Researcher: How does a small helical binder cover exposed aromatic rings while also satisfying the lysines and arginines around them? That is the problem at this site on very short patch repair protein from Alphaproteobacteria.

Target: MQPLNARTTSAMSKVRQERTTPEERVATVLRELGKAYRRNVRNLPGKPDFANRSKGWVVQVHGCFWHHHDCKRGTVPVNNREEWLVKFAANRVRDQRVEADLRGMGLEVVTVWECETRHHVALTERLVNLR

Starting minibinder: MSLSKEEREELKEIVQELFNIAFKLHDVITALDEKAPGSDPELANIAYDLFDALYKLMSLIQDLDEAVNQ

Structure prediction before any mutation:
């Protein structure tokens, strides 16, 4: 509790900031950049987190665990490891199909990883050129 | 006050149980999604919302895992 929680008490502010969702961080940057968007667009393939149909783009926020990103959070649990890898492979196939469908509709697809959303400058660079 | 080695191992077991639960939830929600094709769009939307909730839950489980292993 003390050094961990004294440092994590001063890190309680960090914990609250880190508890904002990746989607909320993306929304914040899109607003800062002045990009108009709709959220949770259920009538598009993959029901993307953000879209602007008139400007022709989609932003997807991928969780690093479920989409098995090559990063610190793209872990594979020790228990049932082989079964997890099967789930991740199936998710990867589905991701590819969704992306192809969206692009086949003429939409630009930007995929942002959960871990990227923690780095505001990098996130801004991913989104700045959206129409 | 830092966690003892024993306390940390107990928390790691809790984290592993949370992963096991998430695995089973993913199976069950997948079964729902497979049984609710486009013929019932309300069930399909509910299945999507359940996946979305599960994905957000996993992010929190990973935050806990990281905190336990620091």
């Amino acid at each position: 509790m003390q050094p961990l929680n004294a440092r994590t008490t001063s890190a309680m502010s960090k914990v609250r900031q880190e508890r904002t969702t990746p989607e909320e961080r993306v929304a914040t940057v899109l607003r800062e950049l002045g990009k108009a968007y709709r959220r949770n667009v259920r009538n598009l393939p993959g029901k993307p987190d953000f879209a602007n149909r008139s400007k022709g783009w989609v932003v997807q926020v991928h969780g690093c665990f479920w989409h098995h990103h090559d990063c610190k959070r793209g872990t594979v649990p020790v228990n049932n490891r082989e079964e997890w890898l099967v789930k991740f492979a199936a998710n990867r196939v589905r991701d590819q199909r969704v992306e192809a469908d969206l692009r086949g509709m003429g939409l630009e697809v930007v995929t942002v990883w959960e871990c990227e959303t923690r780095h505001h400058v990098a996130l801004t660079e991913r989104l700045v050129n959206l129409r | 006050m830092s966690l003892s080695k024993e306390e940390r191992e107990e928390l790691k077991e809790i984290v592993q149980e949370l992963f096991n639960i998430a695995f089973k939830l993913h199976d069950v929600i997948t079964a729902l999604d497979e049984k609710a094709p486009g013929s019932d769009p309300e069930l399909a939307n509910i299945a999507y919302d359940l996946f979305d909730a599960l994905y957000k839950l996993m992010s929190l489980i990973q935050d806990l895992d990281e905190a336990v292993n620091q």

Modeller: The structures are computed, and every effect on binding is an estimate from them, untested by experiment. Each mutant is compared with the parent, the best design so far, and its mutations carry forward only if it improves on that parent.

Researcher: Sort the binder mutant D27L with S59T into one of three bins: stronger, weaker or no change.

Modeller: Weaker, by prediction. L27 loses the salt bridge to target K87. T59 keeps a backbone hydrogen bond to target R73 but drops the bond to target E114. Either loss could be responsible.

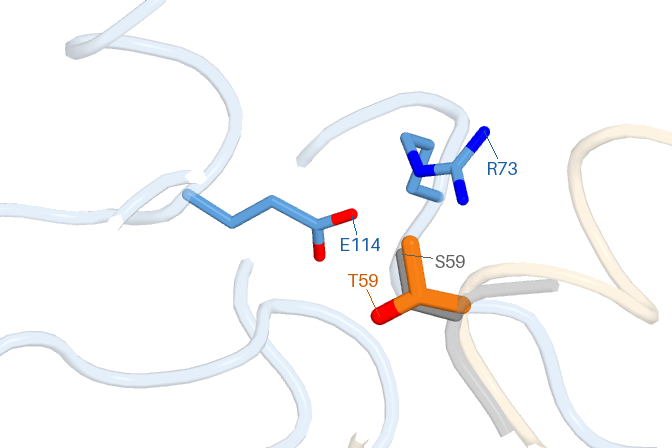
S59T beside target R73 and E114, with the old side chain gray, the new one orange and target residues blue. In every panel, a dashed line is a polar contact in that particular model; a bond that most other predictions lack is treated as absent in the text.

Researcher: Does Q16N damage binding?

Modeller: It doesn't; predicted binding is stable. In the first helix, Q16 only grazes target V78 and N79, and the shorter amide still grazes N79, so little seems to be at stake.

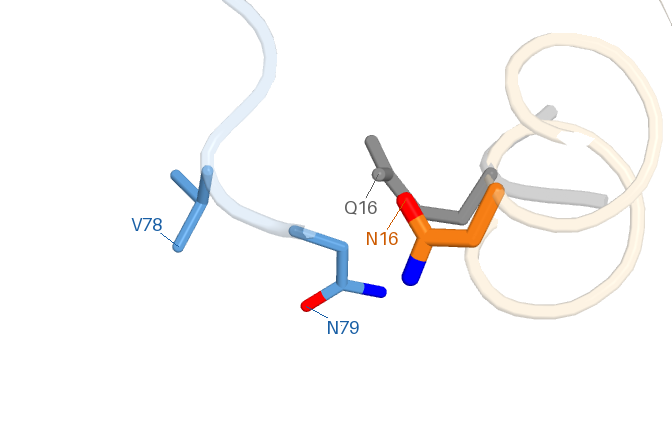
Q16N beside target V78 and N79.

Researcher: Would Y55N help or hurt the interaction?

Modeller: Help, in the predictions. This second-helix position gives up most of its contact with target W66, but binder A22 now meets that ring, and binder H26 gains a hydrogen bond to target N91. Removing bulk may let the helices settle better. This mutant becomes the parent.

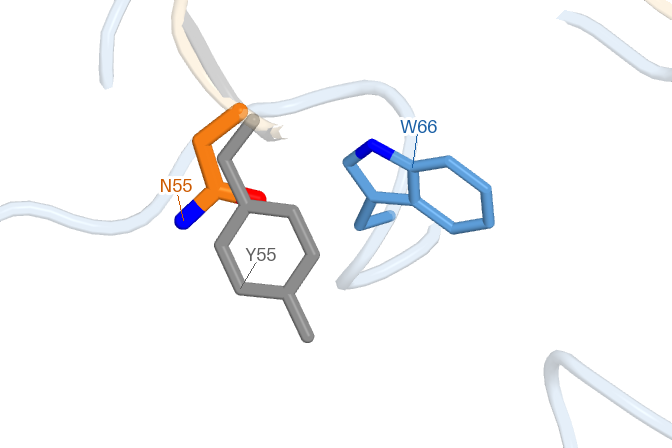
Y55N beside target W66.

Researcher: Does the mutant with N20Y and L54F bind more tightly than this parent?

Modeller: No, it is predicted to bind less tightly. Position 20 still only brushes target N80, and position 54 still rests on target W66, but the new contacts of binder A22 and H26 disappear. The larger F54 may shift the fit, though neither mutation is tried alone.

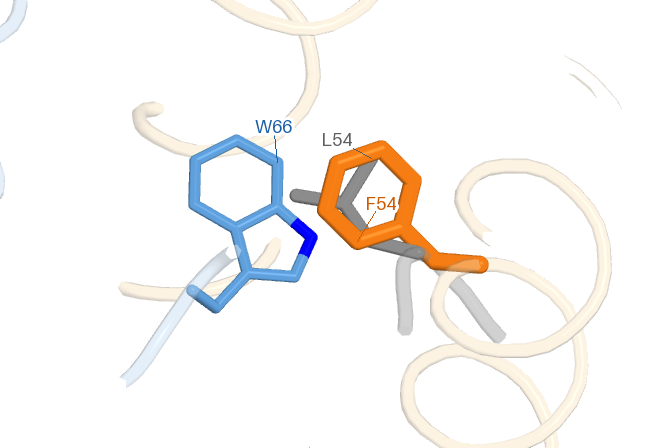
L54F beside target W66.

Researcher: If the binder carried H26W and D27E, would binding get stronger?

Modeller: No, it is expected to weaken. W26 spreads onto target W84 and F88 but lacks histidine's hydrogen bonds to target K87 and N91. E27 keeps its charge yet loses the salt bridge to K87. Broader contact apparently cannot replace well-placed polar groups.

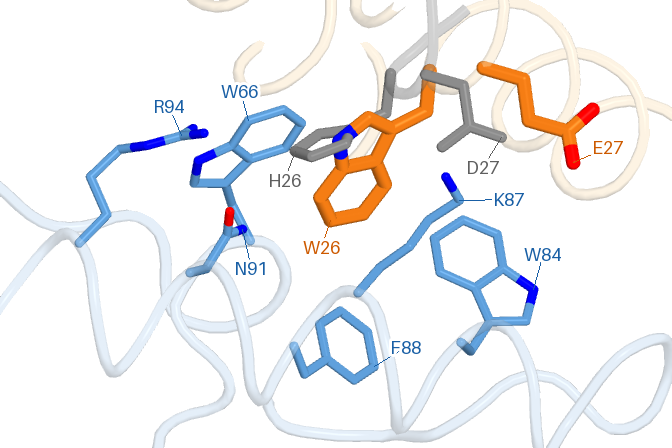
H26W and D27E beside target W66, W84, K87, F88, N91 and R94.

Researcher: Which bin does D27W fall into: stronger, weaker or no change?

Modeller: Much weaker, as modelled. Aspartate pairs with target K87, whereas tryptophan finds no lasting partner. Binder A22 also leaves target W66, and binder H26 loses its bond to target N91, suggesting that the salt bridge helps seat this helix.

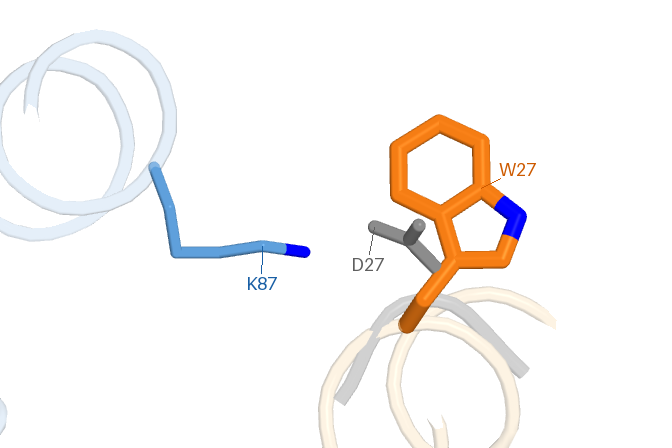
D27W beside target K87.

Researcher: Assess whether Q62E with D63W damages binding.

Modeller: It does; predicted binding suffers badly. E62 trades a hydrogen bond to the backbone of target R73 for a salt bridge, while W63 abandons the existing bridge to that arginine. Binder S59 loses its backbone bond there too. The new pairing seems a poor substitute for that network.

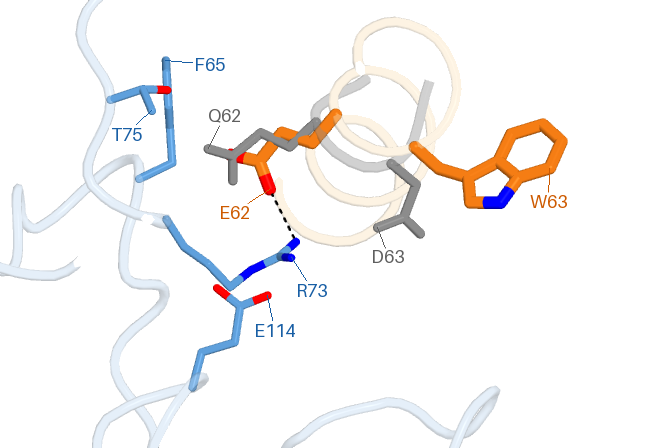
Q62E and D63W beside target F65, R73, T75 and E114.

Researcher: Would D49Q with M58F help or hurt?

Modeller: Hurt greatly, by prediction. Binder Q49 makes a hydrogen bond to target R42 in place of a salt bridge. F58 keeps target F65 and W66 and reaches W84, but binder F19 loses target P77, and binder H26 its bond to target K87. Lost charge and added bulk could both contribute.

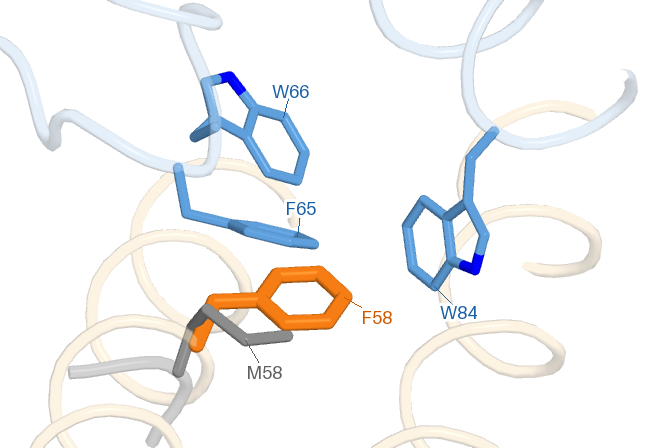
M58F beside target F65, W66 and W84.

Researcher: Does the H26Y mutant bind more tightly than the parent?

Modeller: No, far less tightly in the predictions. Tyrosine still lies against target W66 and K87 and bonds to N91, but the hydrogen bond to K87 goes, and binder A22 comes away from W66. The compact histidine ring probably suits this partly polar space better.

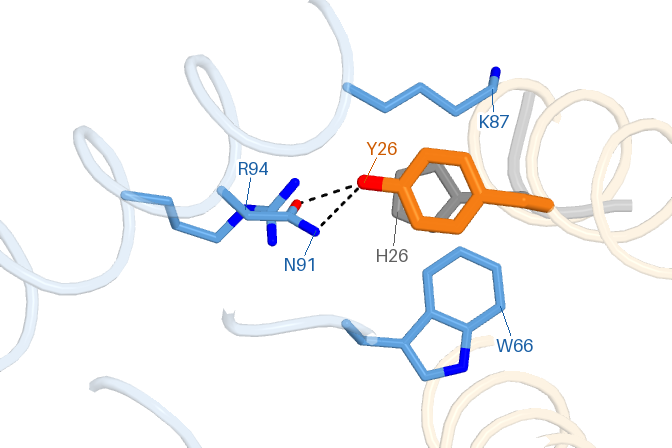
H26Y beside target W66, K87, N91 and R94.

Researcher: With F23M, would binding get stronger?

Modeller: No, modelled binding weakens instead. Methionine touches the same target residues, E83, W84 and K87, although binder A22 loses target W66. A rigid, flat ring may support this patch better than a flexible chain.

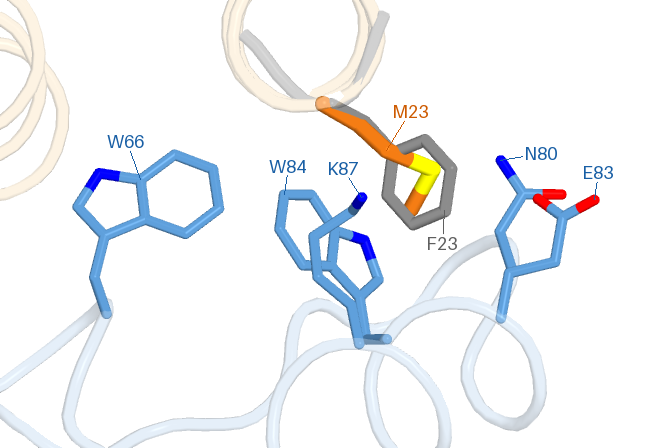
F23M beside target W66, N80, E83, W84 and K87.

Researcher: Sort P37Y with M58A: stronger, weaker or no change?

Modeller: Stronger, as computed. In the binder's loop, P37 has no steady partner, whereas Y37 lies against target P45, R97, V98 and D101 and hydrogen-bonds to D101. Binder D33 gains salt bridges to target R94 and R97, and the small A58 still touches target F65 and W66. The wider interface is a plausible cause, but the credit cannot be divided. Both mutations join Y55N in the parent.

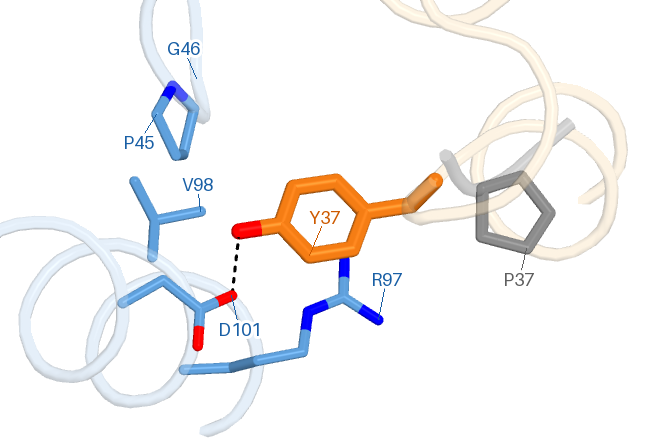
P37Y, with the old binder laid onto the new pose, beside target P45, G46, R97, V98 and D101.

Researcher: Does N55L with A58V damage binding?

Modeller: It does; predicted binding suffers. N55, which in this parent rests on target W66, gives way to a leucine touching target G63. V58 keeps alanine's partners. Binder D52 loses its salt bridge to target K47 and sits near the like-charged target E23, so the added bulk may displace the helix.

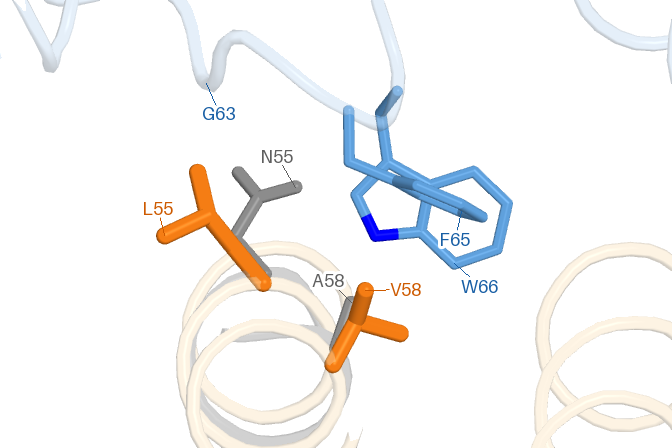
A58V and N55L beside target G63, F65 and W66.

Researcher: Would E34D help or hurt?

Modeller: Neither, really, in the predictions. E34 hardly reaches target R94, while D34 forms a salt bridge with it. The contacts don't explain why that brings no gain, and the parent stays.

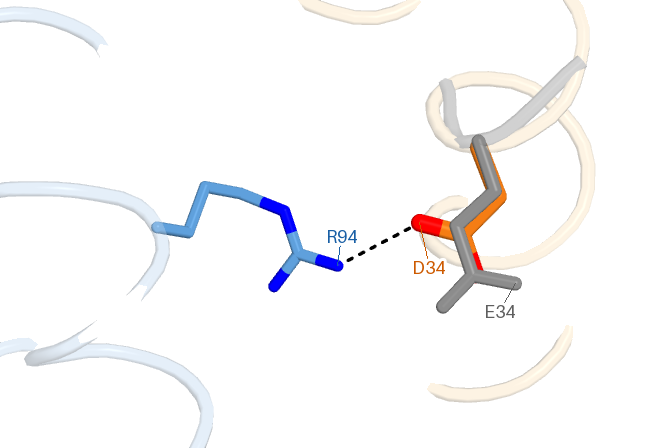
E34D beside target R94.

Researcher: Does the F19Y mutant bind more tightly?

Modeller: No, about as tightly, by prediction. Either ring sits against target F65 and P77, so the hydroxyl appears to be tolerated without adding anything.

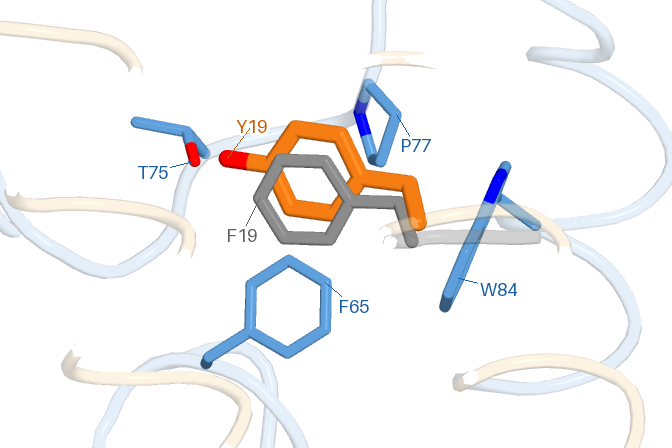
F19Y beside target F65, T75, P77 and W84.

Researcher: If the binder carried P41Q, would binding strengthen?

Modeller: No, it is expected to stay about the same. P41, in the second helix, makes no lasting contact, while glutamine hydrogen-bonds to the backbone of target R42. That bond may only repay the cost of shedding water and ordering the side chain.

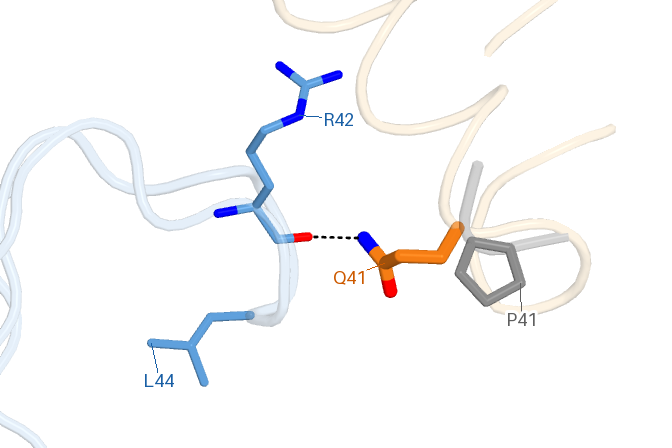
P41Q beside target R42 and L44.

Researcher: Is H26V with N55W stronger, weaker or unchanged?

Modeller: Much weaker, as modelled. Valine's side chain cannot make histidine's hydrogen bonds to target K87 and N91. W55 extends beyond target W66 to E23, V61, H62 and G63, while binder A22 loses W66 and binder Y37 loses target P45. Both the missing bonds and the bulk may matter.

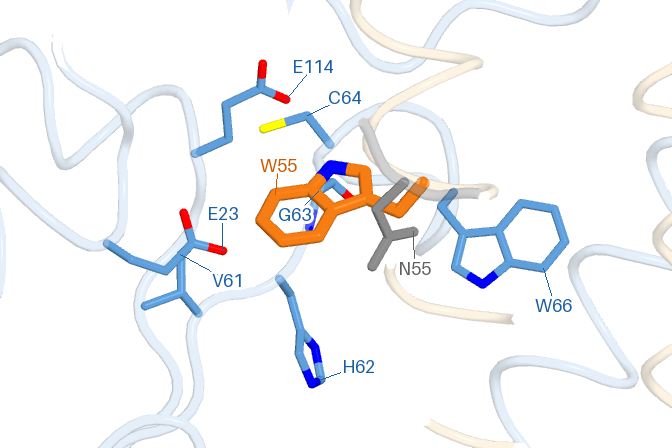
N55W beside target E23, V61, H62, G63, C64, W66 and E114.

Researcher: Assess whether E34D with L60D damages binding.

Modeller: It doesn't; computed binding holds steady. D34 again pairs with target R94. Position 60 has no steady target contact as leucine or aspartate, which may explain why so drastic a swap is tolerated.

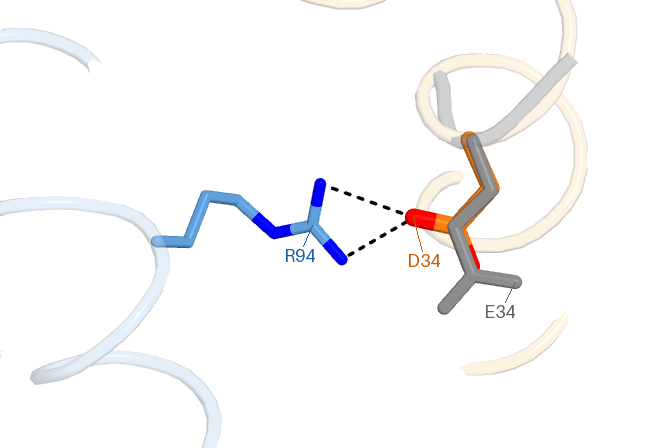
E34D, from the mutant that also carries L60D, beside target R94.

Researcher: Would F19I help or hurt?

Modeller: Hurt, by prediction. Isoleucine keeps target P77 but exchanges F65 for W84. Farther away, binder D33 and D52 lose their salt bridges to target R94 and K47, respectively. A branched chain seems unable to hold the pose as a ring does.

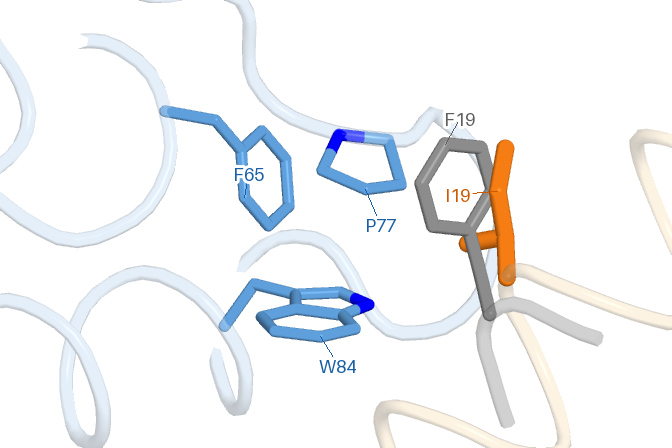
F19I beside target F65, P77 and W84.

Researcher: Does the F19R mutant bind more tightly than the parent?

Modeller: No, it is predicted to bind far less tightly. Arginine keeps target P77 but loses F65. Binder Q62 also leaves F65, and binder N55 leaves target W66. A charged group is probably ill suited to this nonpolar patch.

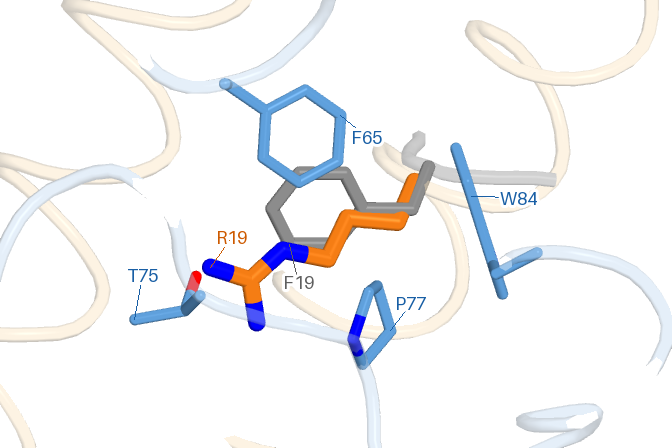
F19R beside target F65, T75, P77 and W84.

Researcher: Which design is best overall?

Modeller: The one carrying P37Y, Y55N and M58A. It is predicted to bind far better than the start, and its interface is modelled with confidence.

Final sequence: MSLSKEEREELKEIVQELFNIAFKLHDVITALDEKAYGSDPELANIAYDLFDALNKLASLIQDLDEAVNQ

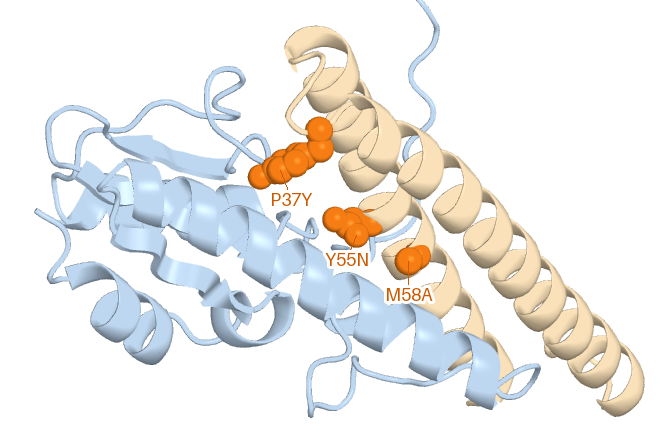
The final complex, with the target pale blue, the binder pale orange and the side chains changed by P37Y, Y55N and M58A as orange spheres.

Researcher: So what does this target want from a binder?

Modeller: On the binder's first helix, the predictions favor an aromatic ring at 19 against target F65 and P77, and phenylalanine at 23 against target W84. They favor histidine at 26, bonding to target K87 and N91, with aspartate at 27 pairing with that lysine. On the second helix, they favor small side chains near target W66, asparagine at 55 and alanine at 58, although 58 never changes alone.

Around this core, the favored design places the loop's Y37 against target P45, R97, V98 and D101. Its acids meet the basic rim: D33 with target R94 and R97, D49 with target R42 and K47, D52 with K47, and D63 and E66 with target R73, whose backbone also bonds to binder Q62.

The predictions argue against isoleucine or arginine at 19 and against replacing H26 or D27. They also disfavor bulk at 55 and 58 and losing the binder's acids at 49 and 63, though that evidence comes mostly from paired mutations. An extra polar contact at 34 or 41 brings no clear predicted gain, and mutants that touch more of the target while giving up H26's hydrogen bond to target K87 fare worse.